Student: Which surface of the target, a glutathione S-transferase from Andropogoneae, does this minibinder cover?

Target: MARFWASFIDEKFLASWLKAGRGKTDEEKADGLKLTLAAVETLEGAFMECSKGKPFFGGDSVGYLDIALGALVAWMRAAEARHGLRLFDASRSPLLEKWVERFSELDEVVLVMPDIDRLVELGKVREAAAAAAAAVNS

Starting binder: MSEEEREETEAERARRERREVAREFMEFQLEKRREFVAAAREAGSSSKIRKILKYLAKVNKRLLAGEDPDEIDEDLEKFLEELEKQ

Predicted starting complex, target first:
């Protein structure tokens, strides 16, 4: 059962979500989004079945399905901030919406996205420093 | 006809560069995620799964700080080896 859901998260949820963000046409992106929302609905049922009323997919504590989906939460929040689309929302997926909240509050969890502009800038600063060091040796 | 091969503006180049960096970063994280999930599936105890979750958080912090992905990969290999000994 749990092994099936690990594959579903990758092959249905993640794959369709990447298509929604990376599709070459508006139609491909819309198809990706449609499939993503359908996968969320299916995962809502999977959470009910796997958790059996407990806080996590793993039951009383974090299991590997929680890691599989939880590792995507920072990206889901970044996408929501950028495009206004909440994948796990209280009306369609109340269990997953509350699960995200609980997972995010764990002491062991740090969900941050890098500032992409900052990463680009750091790369440029490192290149400039390397060039300056080379010039001193000539 | 001349508009079929437009010259890329500086703004367009900057946006493309940002997308490329974001894509590379995400692909690295997705690769590590698959490795963490596999390790968690093999772990067999909530103590080991907690260690895996804590290490995932450390990897994310290091990536945010701009650390070298190759160094992160080397350290992850050591972490997974130590975890298996337990």
């Amino acid at each position: 059962m749990a092994r099936f859901w690990a594959s579903f998260i990758d092959e249905k949820f993640l794959a369709s979500w990447l298509k929604a963000g990376r599709g070459k046409t508006d139609e491909e992106k819309a198809d990706g989004l449609k499939l993503t929302l359908a996968a969320v609905e299916t995962l809502e049922g999977a959470f009910m079945e796997c958790s059996k009323g407990k806080p996590f997919f793993g039951g009383d504590s974090v299991g590997y399905l929680d890691i599989a989906l939880g590792a995507l939460v920072a990206w889901m929040r970044a996408a929501e901030a950028r495009h206004g689309l909440r994948l796990f929302d209280a009306s369609r997926s109340p269990l997953l919406e509350k699960w995200v909240e609980r997972f995010s509050e764990l002491d062991e969890v740090v969900l941050v996205m890098p500032d992409i502009d900052r990463l680009v800038e750091l790369g440029k600063v490192r290149e400039a420093a390397a060039a300056a060091a080379a010039a001193v040796n000539s | 006809m001349s508009e079929e091969e437009r010259e890329e503006t500086e703004a367009e180049r900057a946006r493309r560069e940002r997308r490329e960096v974001a894509r590379e970063f995400m692909e690295f994280q997705l690769e590590k995620r698959r490795e963490f999930v596999a390790a968690a599936r093999e772990a067999g105890s909530s103590s080991k799964i907690r260690k895996i979750l804590k290490y995932l958080a450390k990897v994310n912090k290091r990536l945010l700080a701009g650390e070298d992905p190759d160094e992160i990969d080397e350290d992850l290999e050591k972490f997974l080896e130590e975890l298996e000994k337990q």

Tutor: Two binder helices lie across several target helices and their neighboring loops, a largely hydrophobic patch bordered by charged residues. All structures and binding outcomes here are computed estimates, not measurements. Each mutant is compared with the template, the best design so far.

Student: What happens with R18A, V21E, E27K and R33L in the binder?

Tutor: The modelled interaction gets much weaker, with no reliable placement. The replacements remove salt bridges to target D117, R22 and D10, and put a charge where V21 meets target L119 and V120. Any could contribute.

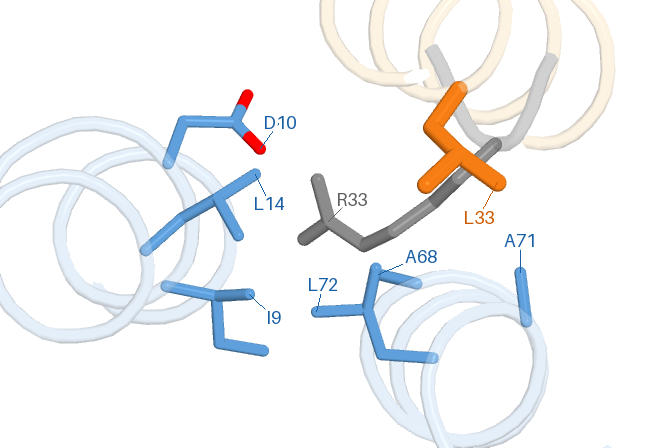
R33L near target D10, A68 and L72, with the old side chain gray, the new one orange and target residues blue. These views use one predicted model apiece and draw its polar contacts as dashes; the discussion ignores those that don't recur across predictions.

Student: And E17R with R23E?

Tutor: Predicted binding holds about level. Position 17 trades a salt bridge with target K124 for one with E127, while E23 turns a like-charge encounter with target R22 into a salt bridge. Better charge matching brings no net gain, so the template stays.

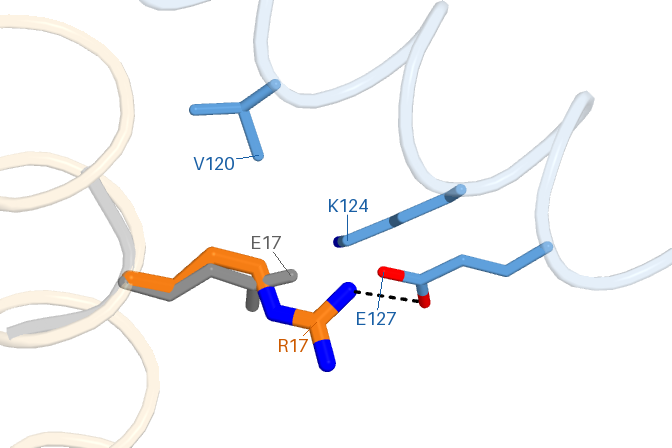
E17R with target V120, K124 and E127.

Student: How do V37T and I49M fare?

Tutor: They weaken the modelled interaction. The more polar T37 keeps target A68 but loses I67, and M49 keeps target G63 but loses V62. Contacts with target V110 and R126 also vanish, suggesting a wider shift.

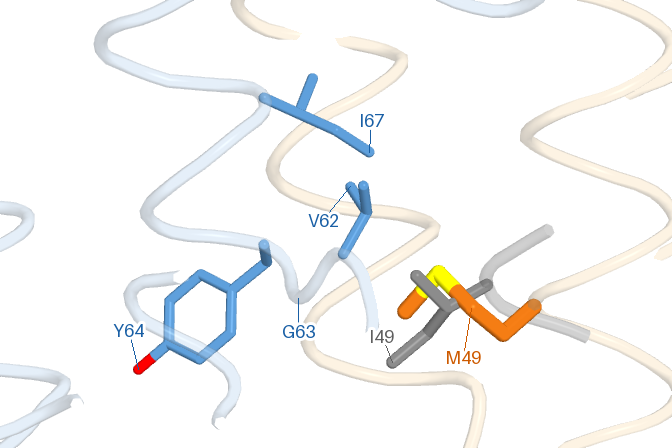
I49M with target V62, G63, Y64 and I67.

Student: What about R18E, V37I, L63F and L64S?

Tutor: The modelled interaction is essentially unchanged, and the template stays. Yet E18 gives up target I116 and D117, I37 loses target I67, and S64 leaves target V112 and P114. F63 makes no lasting contact. The contacts don't explain this tolerance.

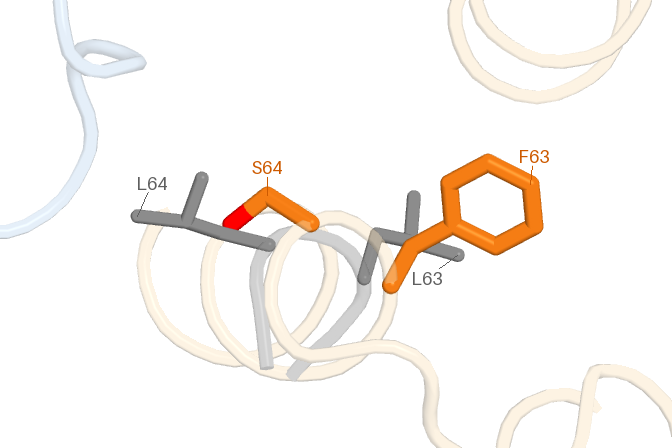
L64S and L63F, with the old binder overlaid on the new pose.

Student: Suppose we make F25Y, R33Y, R50F and K54F?

Tutor: Predicted binding falls sharply, leaving no trustworthy pose. Aromatic rings cannot reproduce the salt bridges from R33 to target D10 or R50 to target E108. Y25 also adds a hydroxyl where phenylalanine meets target W75, P114 and L119.

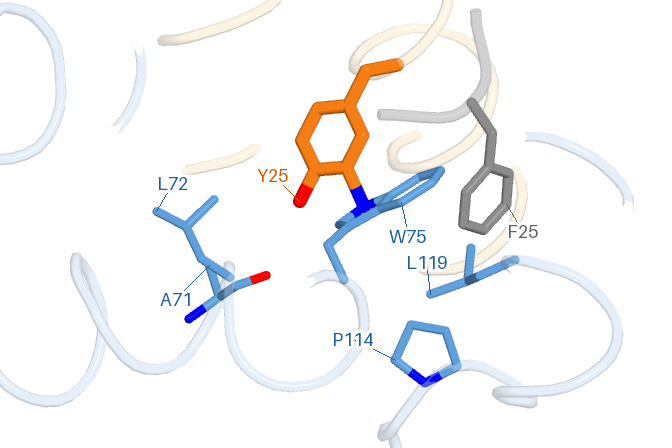
F25Y with target W75, P114 and L119.

Student: What do L30V, R33H, V37L and N60I do?

Tutor: The modelled interaction is far weaker, with no dependable pose. Histidine is shorter than arginine and mostly neutral, probably a poor partner for target D10. The side chains against target L14 and I67 change too, so the cause is uncertain.

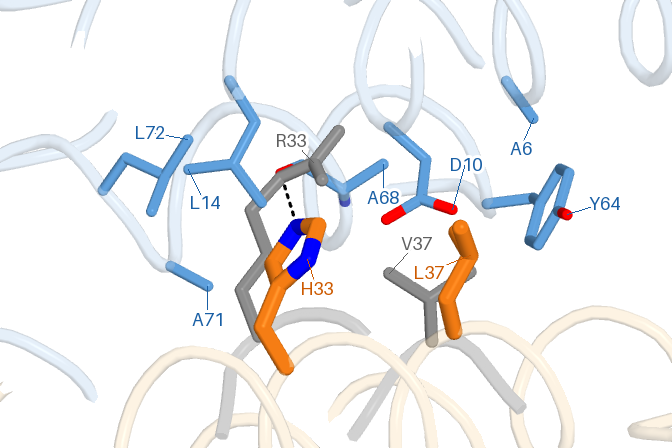
R33H and V37L near target D10, L14, Y64 and A68.

Student: And R33H with R41A?

Tutor: Predicted binding drops steeply, and the placement is uncertain. R41A removes a charge near target R3, but also a side chain resting against Y64. I suspect R33H more: the arginine bridges to target D10, hydrogen-bonds to A68's backbone and lies along A71 and L72.

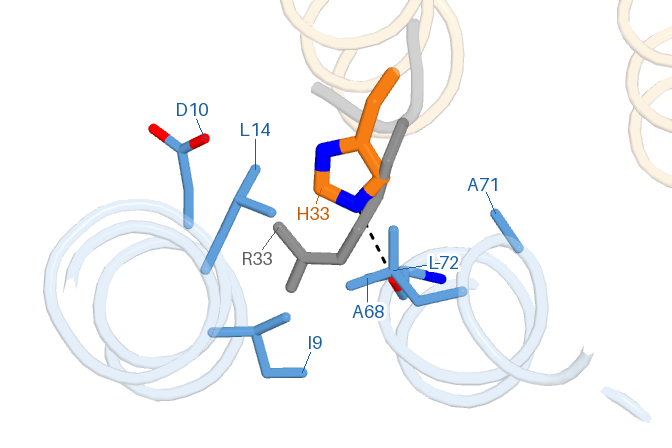
R33H with target D10, A68, A71 and L72.

Student: What comes of F25L and I49V?

Tutor: The modelled interaction gets stronger, and this mutant becomes the template. L25 keeps target W75 while giving up P114 and L119; V49 keeps target V62 and G63. Smaller hydrophobic side chains may seat the helices better, though neither replacement is isolated.

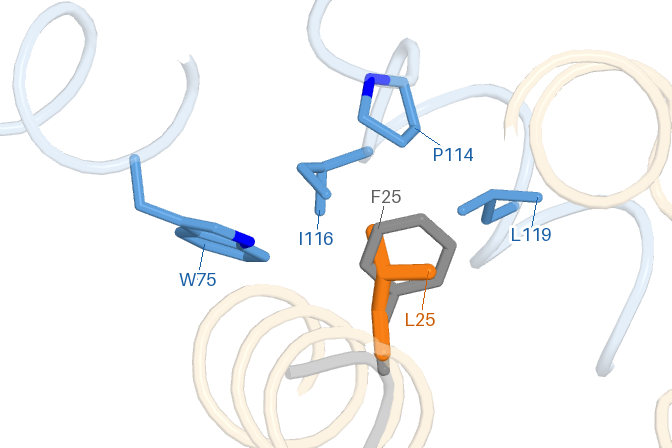
F25L with target W75, P114, I116 and L119.

Student: How about L53I and K54R?

Tutor: A weaker modelled interaction results. R54 touches target E108 as lysine does. I53 keeps target I67 and F103 and gains V62, but loses E108 and V109, so isoleucine's earlier branch may fit this hollow less well.

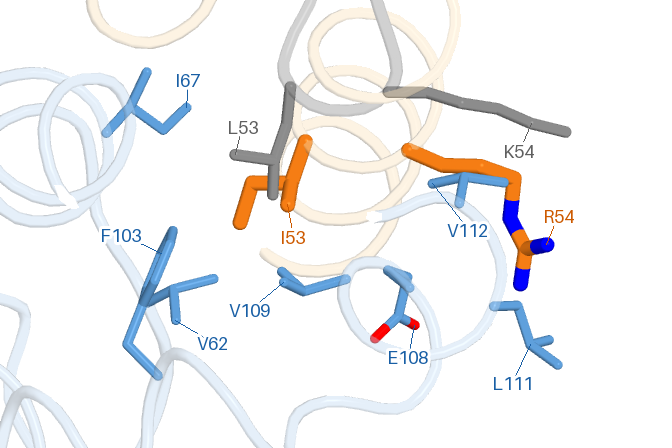
L53I and K54R with target V62, I67, F103, E108 and V109.

Student: Where do R6K, E12Q, M26L and E27D lead?

Tutor: To a stronger modelled interaction, so all four enter the template. D27 forms a salt bridge with target R22, which E27 only grazes in the preceding template. L26 keeps target W75 and leaves L18, which binder L30 picks up, while binder Q29 loses some contact with W75. K6 and Q12 make no lasting target contact, so the interface replacements are the likelier contributors.

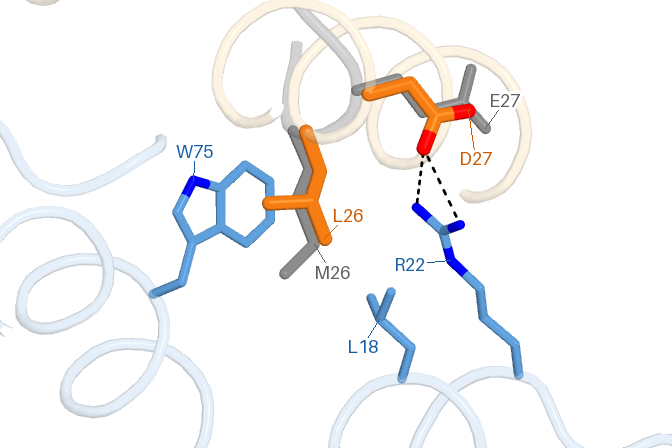
M26L and E27D with target L18, R22 and W75.

Student: What happens with L56F and A57L?

Tutor: The modelled interaction weakens greatly. F56 settles against target A71, and L57 moves from target V110 to V109 and V112. Meanwhile binder R18 and V21 lose target I116, so the added bulk may tilt the binder.

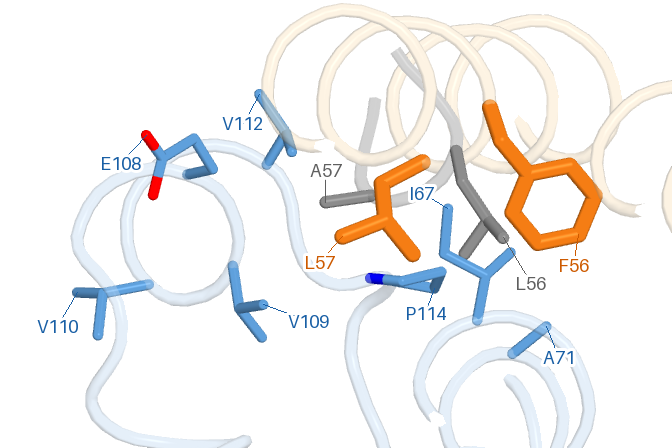
A57L and L56F with target I67, A71, V109, V110 and V112.

Student: And L25P with R34H?

Tutor: Predicted binding is much weaker. P25 only brushes target W75, and proline probably distorts the helix: binder E17 and R18 lose their salt bridges, although E24 gains one with target R126. Position 34 skims target D10 either way.

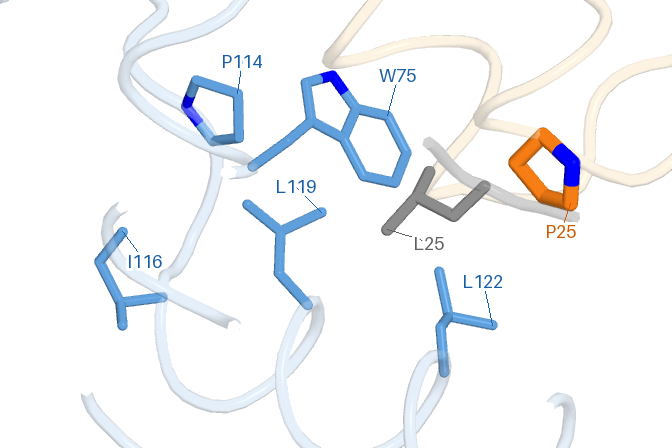
L25P with target W75, P114, L119 and L122.

Student: What is the result of R18Y and V49W?

Tutor: A large loss in modelled strength. Y18 gives up target I116 and D117, and W49 leaves target V62 for Y64 and I67. Binder V21 also loses target I116 and V120. Since an earlier mutant tolerates losing R18, displacement by these bulky rings seems more plausible than the missing salt bridge alone.

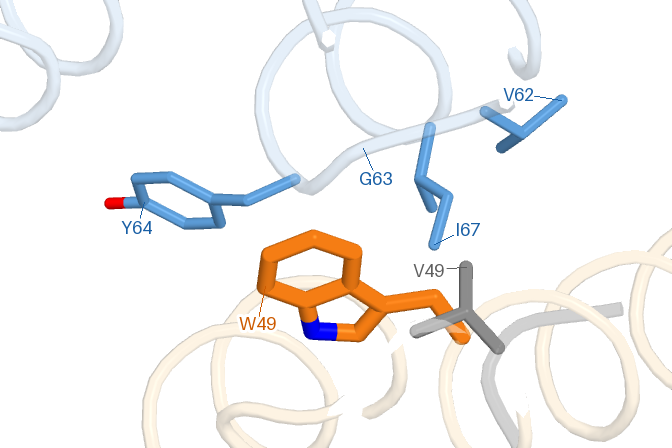
V49W with target V62, G63, Y64 and I67.

Student: How does the binder respond to E17N, L25I, R50K and L64K?

Tutor: Its modelled interaction gets far weaker, with no convincing pose. N17 lacks the charge that pairs with target K124, I25 changes the shape facing target W75, K50 alters target E108's partner, and K64 brings charge toward target V112 and P114. Their effects cannot be separated.

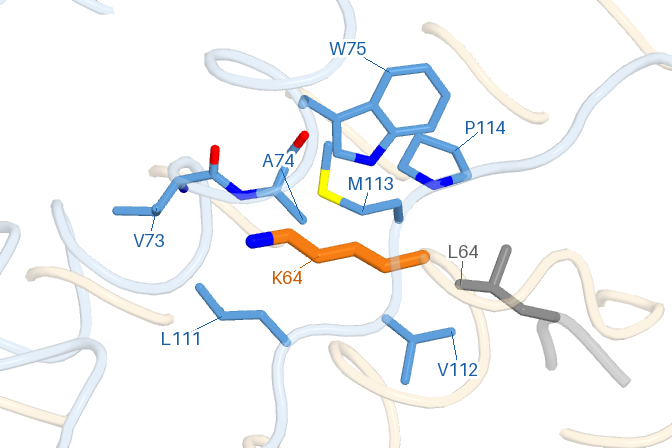
L64K overlaid on the template's pose, near target V112, M113 and P114.

Student: What about R18S, L26M, D27T and R34H?

Tutor: Predicted binding weakens considerably. Neutral T27 loses the salt bridge to target R22, S18 loses that to target D117, and binder V21 slips off target I116 and V120. M26 regains target L18, and H34 still just grazes target D10. The first helix may simply lose too much support.

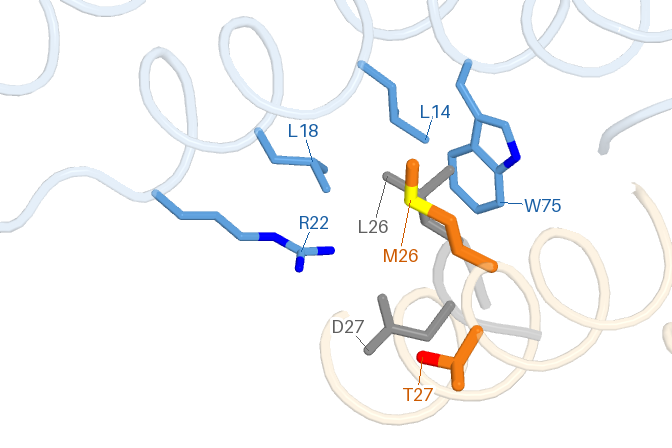
L26M and D27T with target L14, L18, R22 and W75.

Student: And R33Y with A40D?

Tutor: The modelled interaction weakens drastically, and no pose is credible. Tyrosine cannot form a salt bridge with target D10, and D40 puts a charge where alanine sits against target Y64. Either could be costly.

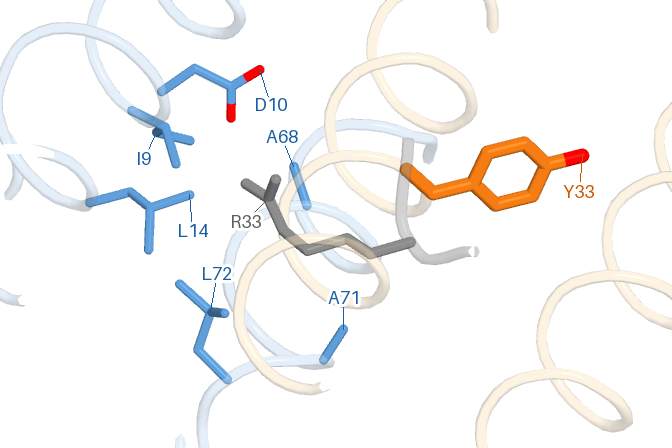
R33Y overlaid on the template's pose, near target D10, A68, A71 and L72.

Student: What follows from R18W, L25I, F36I and A57E?

Tutor: Much weaker predicted binding, without a settled pose. W18 replaces the partner of target D117, I25 reshapes the contact with target W75, I36 alters a marginal contact with target I67, and E57 brings charge toward target V110. No single cause stands out.

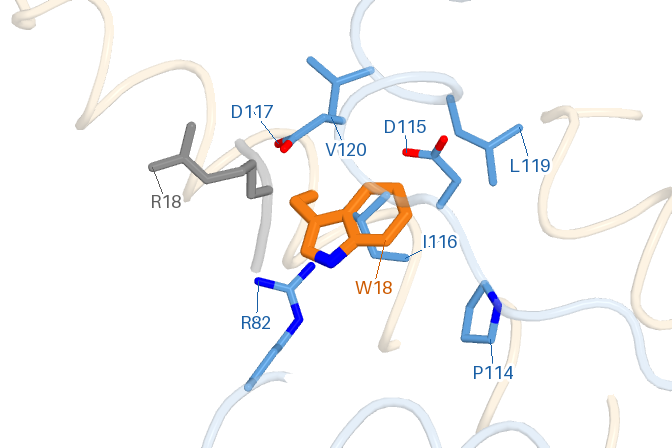
R18W overlaid on the template's pose, near target I116, D117 and V120.

Student: Which design comes out best?

Tutor: The template carrying R6K, E12Q, F25L, M26L, E27D and I49V. Its interface is confidently modelled, with stronger predicted binding than the start.

Final binder: MSEEEKEETEAQRARRERREVARELLDFQLEKRREFVAAAREAGSSSKVRKILKYLAKVNKRLLAGEDPDEIDEDLEKFLEELEKQ

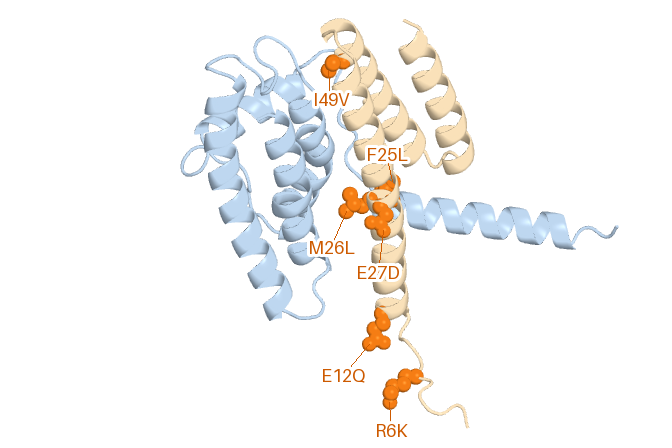
The final complex, with the target pale blue, the binder pale orange and side chains that differ from the start as orange spheres.

Student: So what does this target want from a binder?

Tutor: The predictions favor arginine at binder position 33, reaching target D10 and the backbone of A68. Every mutant replacing it loses a reliable pose, though it never changes alone.

Around it they favor modest hydrophobic side chains: binder L25 and L26 against target W75, V21 against I116 and V120, V49 against V62 and G63, L53 against F103 and V109, and alanines at 40 and 57 against Y64 and V110. At the rim, binder D27 suits target R22 and binder R50 suits target E108, while positions 17, 18, 23 and 64 tolerate some changes.

They disfavor added bulk at binder positions 49, 56 and 57, proline at 25, and charges facing hydrophobic patches. Because the replacements come in groups, these preferences remain inferences.